Designing a minibinder for a bacterial nucleotidyltransferase domain

A phenylalanine on a target helix lies at the centre of this site, with other aromatic residues beside it and charged ones around the edge. The target is a bacterial polymerase beta nucleotidyltransferase domain-containing protein. All structures and outcomes here are computed, and none has been checked by experiment.

Target: MDIQTIKQKTTPLFQRYNVRKAALFGSVARGETQTGSDIDILVEMGKGRAFDFFSLQEELAERFGRRVDLVEYVALRPELKDSILADAVTVYESKP

Starting binder: NSEAVSLMKKLFNEIFEIVYEASEIYRGGKKGKMKDPKEGRKLLKEMREIGDEFEDAMKAEDLDKMVELHAQLAERLDAIKALQ

The binder's first helix covers target F51 and the central F54, while its second runs past target R49 and S55. Each round mutates the reference, the best binder so far, and is compared with it.

Q: In the model, do Y20R and D52N tighten or loosen the complex?

A: They tighten the modelled complex, and both enter the reference. In the first helix, R20 rests on target F54 as the tyrosine did. In the second, N52 keeps a backbone hydrogen bond and packing with target R49 but removes a negative charge near the target's own D52. That may relieve repulsion, though neither mutation is tested alone.

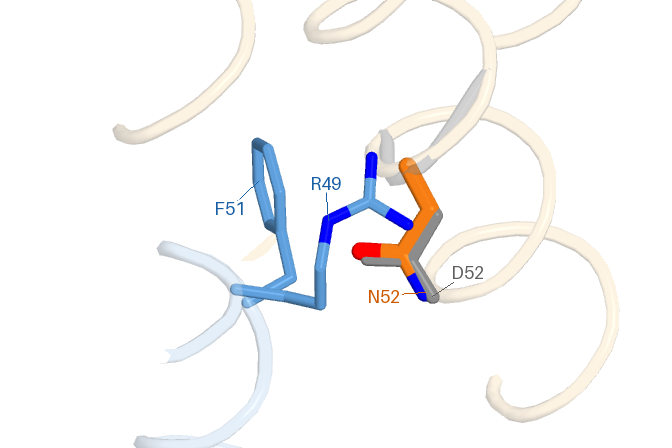
D52N near target R49 and F51, with the old side chain gray, the new one orange and target residues blue. In every panel, a dashed line is a polar contact in that particular model; only those that persist from model to model count as bonds in the text.

Q: How would you characterise the predicted effect of S23E and R48S?

A: Very unfavourable. Binder S23 only grazes the target; E23 reaches target F54 and Q57 but brings its charge close to E58. Binder R48 lies against target F54 and hydrogen-bonds to S55, whereas the short serine merely touches S55. Repulsion and lost coverage could both contribute.

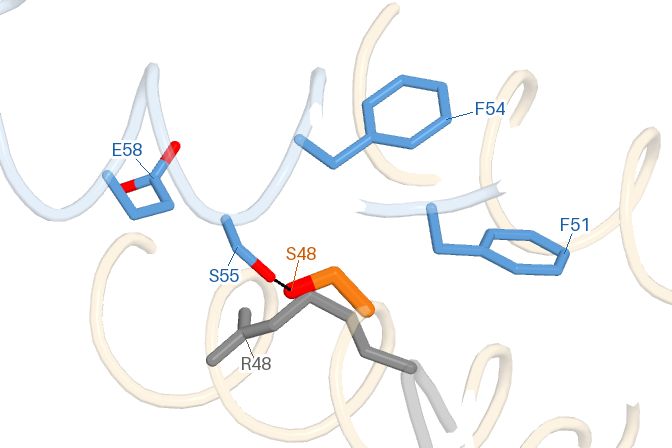
R48S beside target F51, F54, S55 and E58.

Q: Do I15T and F16Y strengthen predicted binding?

A: No, it stays about the same, so the reference stands. In the first helix, threonine gives up most of isoleucine's contact with target F51, while tyrosine keeps a ring against F51 and F54. Position 15 seems forgiving.

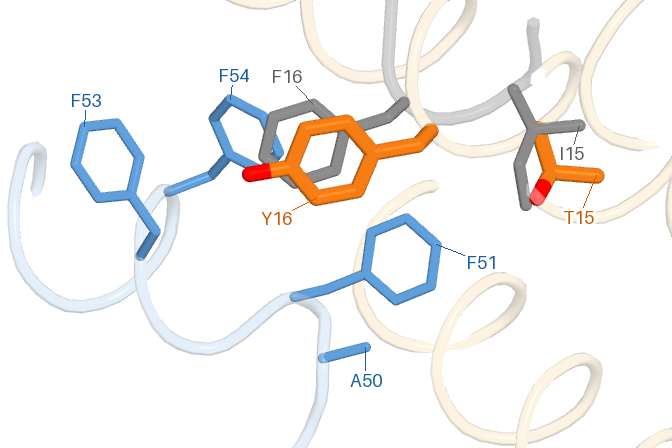
I15T and F16Y with target A50, F51, F53 and F54.

Q: Could you tell me whether F12H and V19F are likely to hurt the interaction?

A: Yes, the prediction is far worse, with no reliable placement of the binder. Binder F12 normally covers target A50 and F51, and V19 sits against F51 and F54. Histidine may be too polar for this patch, or phenylalanine too large for valine's space.

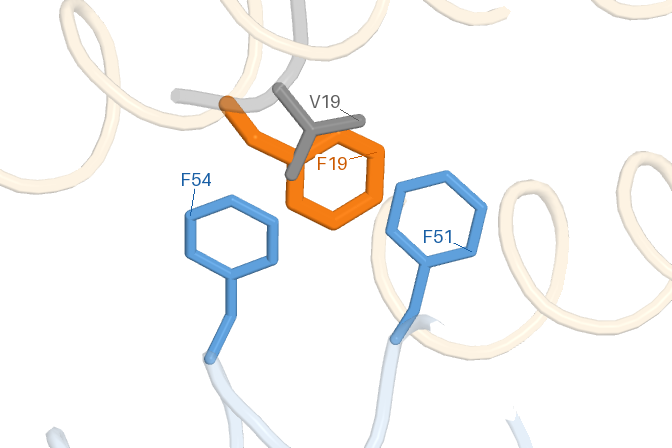
V19F beside target F51 and F54.

Q: Do R27H and D56Q tighten or loosen the modelled complex?

A: They loosen it greatly, leaving its arrangement uncertain. From the first helix, R27 pairs with target D69 and hydrogen-bonds to the V68 backbone; from the second, D56 pairs with target R49. Neither replacement is well suited to a salt bridge, so both ends of the interface probably suffer.

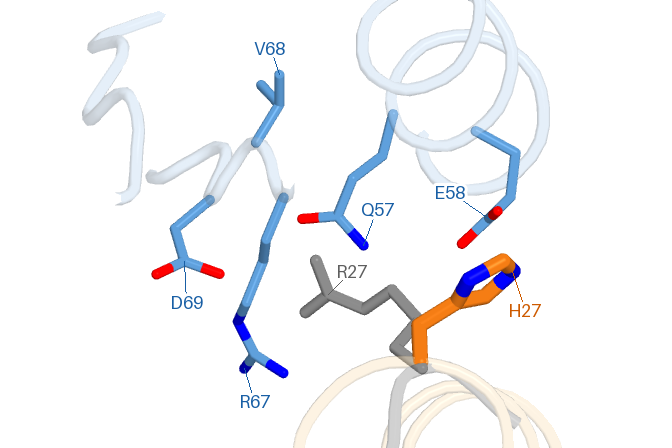
R27H, laid onto the earlier pose, with target Q57, E58, R67, V68 and D69.

Q: What is the computed effect of G29Y and N52D?

A: Unfavourable: binding suffers. Position 29 has no lasting target contact before or after, and D52 touches target R49 just as N52 does. The restored negative charge may matter, but the contacts do not explain the decline.

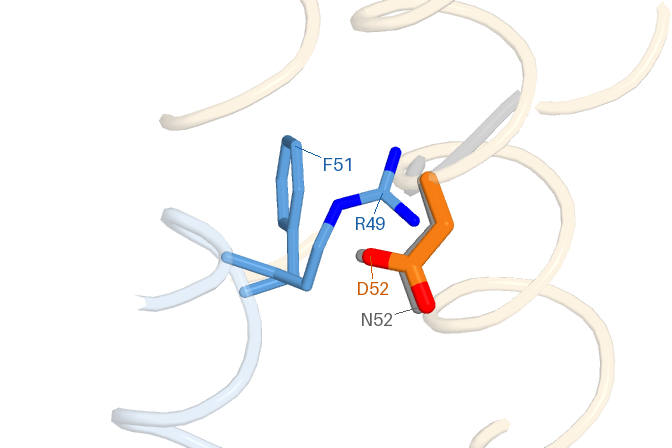
N52D near target R49 and F51.

Q: Are F16M and G51W predicted to strengthen binding?

A: No, it gets much weaker, and no dependable pose emerges. Methionine removes the binder ring lying on target F51 and F54. Binder G51, in the second helix, just brushes target F51 and may leave too little room for tryptophan.

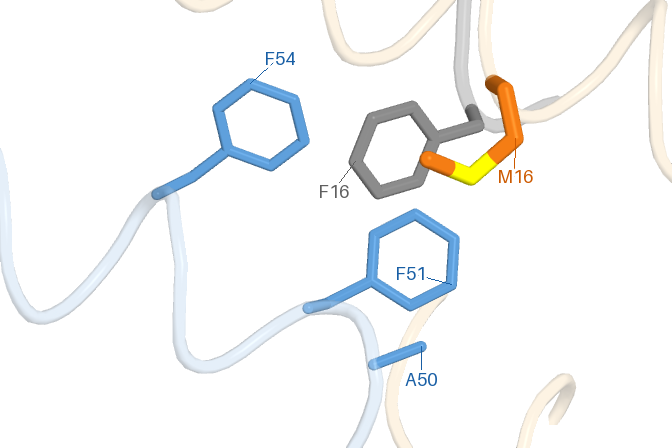
F16M, laid onto the earlier pose, with target A50, F51 and F54.

Q: Should we expect R20K and R27Y to hurt the interaction?

A: Yes, considerably. K20 still rests on target F54. Y27 touches target E58 and R67 but loses arginine's links to V68 and D69, and binder E24 loses its salt bridge to R67. Those losses look the likelier cause.

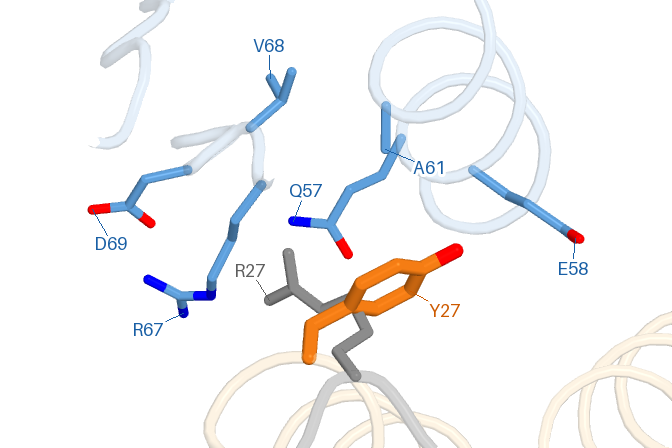
R27Y with target Q57, E58, R67, V68 and D69.

Q: In the model, do Y26R and R41N tighten or loosen the complex?

A: Neither; modelled binding is about unchanged, and the reference stays. Binder Y26 in the first helix touches target E58, and R41 in the second pairs with E62. Neither replacement keeps a steady contact, suggesting that these peripheral interactions are dispensable.

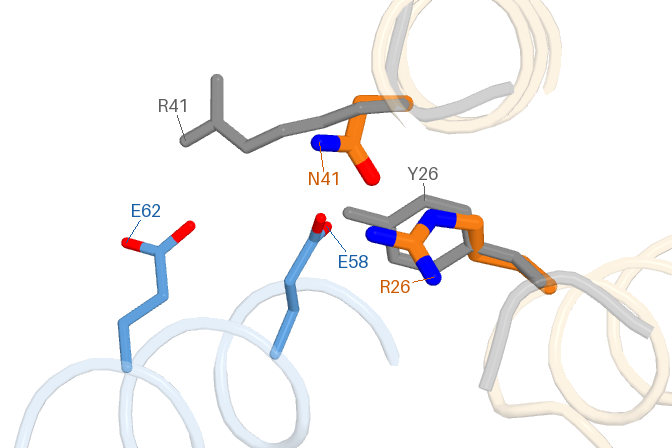
Y26R and R41N near target E58 and E62.

Q: How do V19Y and N52G affect predicted binding?

A: It suffers badly. Y19 still meets target F51 and F54, but binder F12 loses F51, hinting at crowding. G52 retains the backbone hydrogen bond to target R49 without the packing, and glycine may also destabilise the helix.

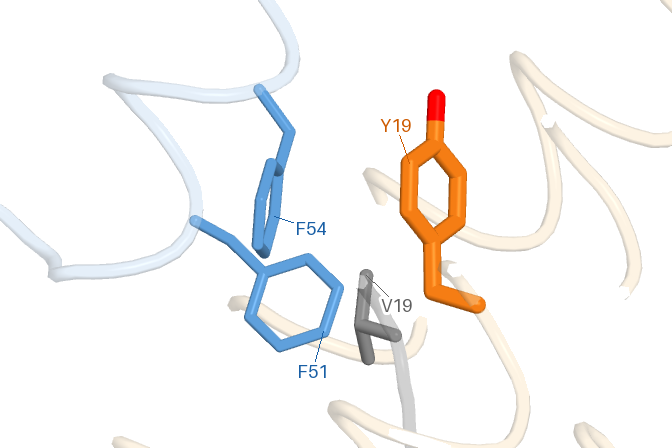
V19Y against target F51 and F54.

Q: Do R48A and G51S strengthen binding in the model?

A: No, modelled binding is much weaker. Alanine loses arginine's contact with target F54 and its hydrogen bond to S55. Binder S51 now presses on target F51, while farther away binder R27 loses its bond to target V68. Either mutation could be disturbing the fit.

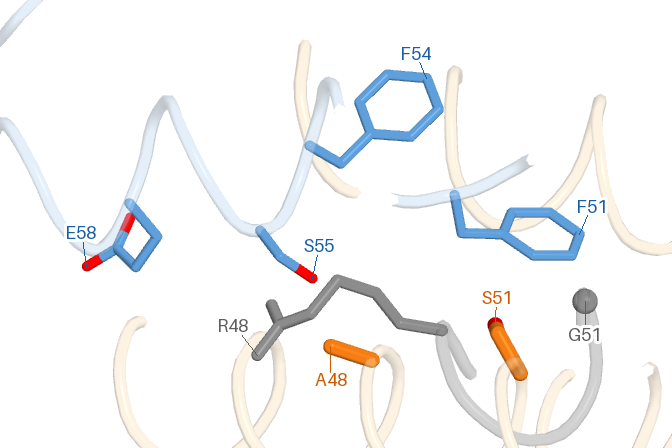
R48A and G51S with target F51, F54, S55 and E58.

Q: Would you say N52I and E55A are likely to hurt the interaction?

A: Yes, predicted binding falls steeply, and the binder has no trustworthy position. Both residues face the target's R49 loop, where binder E55 pairs with R49 and hydrogen-bonds to the A50 backbone. Alanine's side chain can do neither, and isoleucine may fit poorly where asparagine lay against R49.

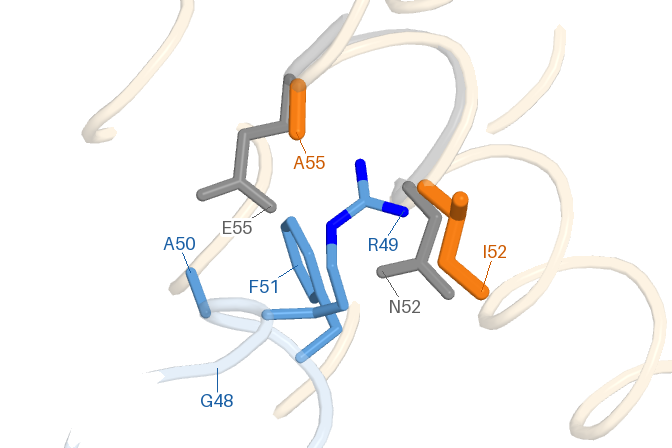
N52I and E55A, laid onto the earlier pose, with target G48, R49, A50 and F51.

Q: Do R27Y and D56Q tighten or loosen the computed complex?

A: They loosen it sharply, and the binder shifts. Y27 keeps only packing on target E58, while Q56 skims target G48 instead of pairing with R49. Binder E24 and R41 lose their salt bridges too, suggesting that the replaced charges help hold the binder in register.

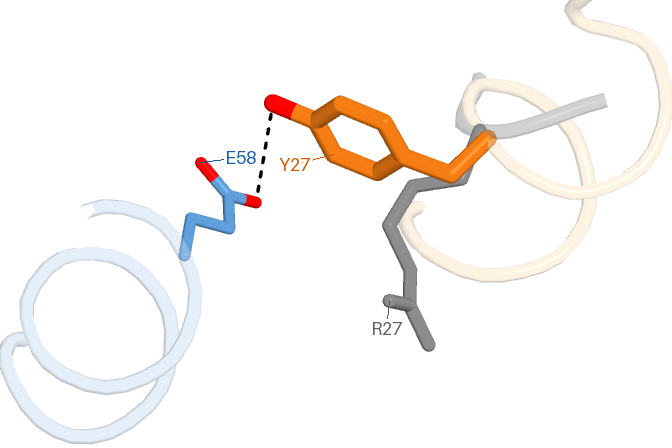
R27Y near target E58, with the old binder laid onto the new pose.

Q: How would you describe the predicted effect of F16V and R27Y?

A: Strongly unfavourable. The smaller V16 reaches target F51 but no longer F54. Y27 hydrogen-bonds to target E58 and R67, yet again loses V68 and D69. The new bonds apparently cannot offset the combined losses.

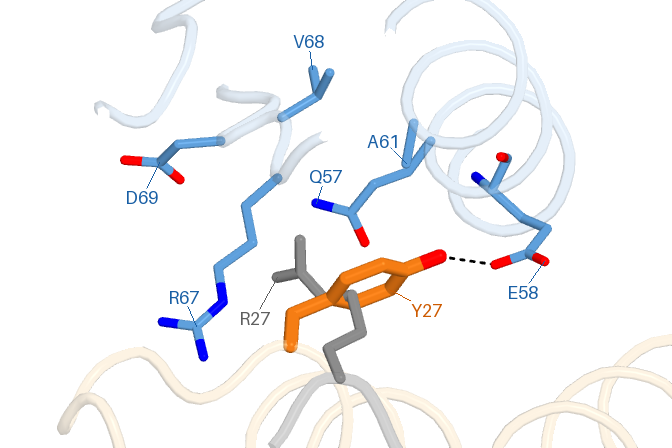
R27Y among target Q57, E58, R67, V68 and D69.

Q: Are S23D and R41V expected to strengthen binding?

A: No, the prediction is much weaker. D23 gains packing on target F54 and a hydrogen bond to Q57, while binder R27 loses Q57. V41 gives up the salt bridge to target E62, a loss tolerated earlier, so suspicion falls on placing an acid near target E58.

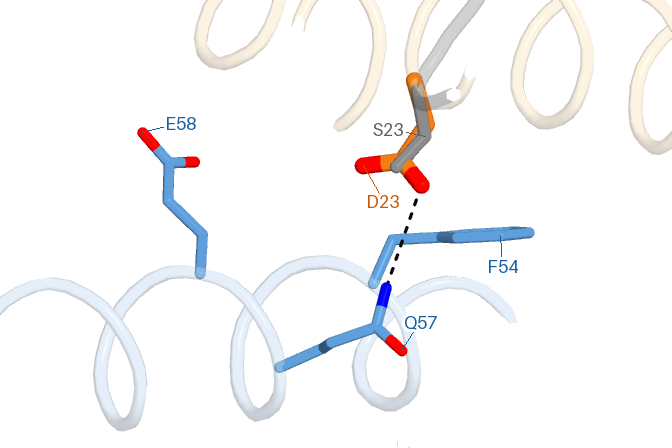
S23D beside target F54, Q57 and E58.

Q: Could you say whether V19L and N52D are likely to hurt the interaction?

A: Yes, predicted binding is far poorer, with no convincing pose. Leucine adds bulk where valine meets target F51 and F54, and aspartate restores the negative charge beside the target's R49 loop. The earlier N52D variant held its pose, so crowding at position 19 plausibly contributes.

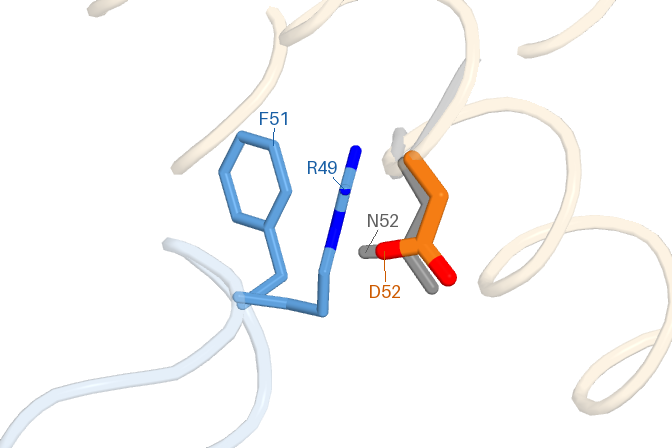
N52D next to target R49 and F51.

Q: In the model, do R41K and A74L tighten or loosen the complex?

A: They tighten the modelled complex, and both are kept. K41 preserves the salt bridge to target E62, while position 74, in the third helix, stays off the target. Binder F16 gains contact with target F53, and binder E55 with A50. Leucine might stabilise the binder itself, but the contacts leave the cause open.

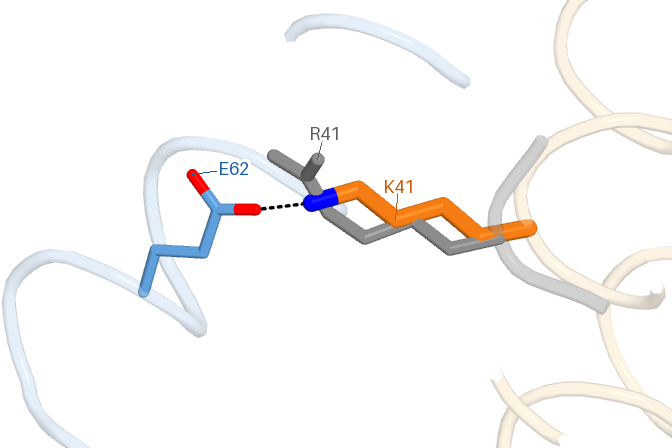
R41K beside target E62.

The best design therefore carries Y20R, R41K, D52N and A74L, and is predicted to bind far better than the start, with a confidently modelled interface.

Final binder: NSEAVSLMKKLFNEIFEIVREASEIYRGGKKGKMKDPKEGKKLLKEMREIGNEFEDAMKAEDLDKMVELHAQLLERLDAIKALQ

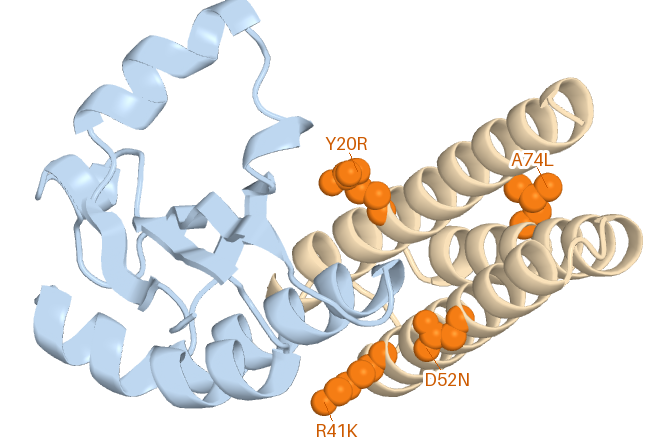
The final complex, with the target pale blue, the binder pale orange and side chains differing from the start as orange spheres.

Since mutations come in pairs, lessons about single positions are inferences. Over target F51 and F54, the predictions favour aromatic binder residues at 12 and 16, a compact valine at 19, glycine at 51 and a long arginine at 48 that also bonds to target S55. On one flank they favour binder R27 reaching target V68 and D69, with E24 facing R67. On the other, they favour binder E55 and D56 pairing with target R49, alongside a neutral N52.

Binder positions 15, 26 and 41 appear more tolerant. The predictions argue against extra bulk at 19 or 51, acids at 23 or 52, shortening R48, and trading the flanking charges at 27, 55 and 56 for neutral side chains.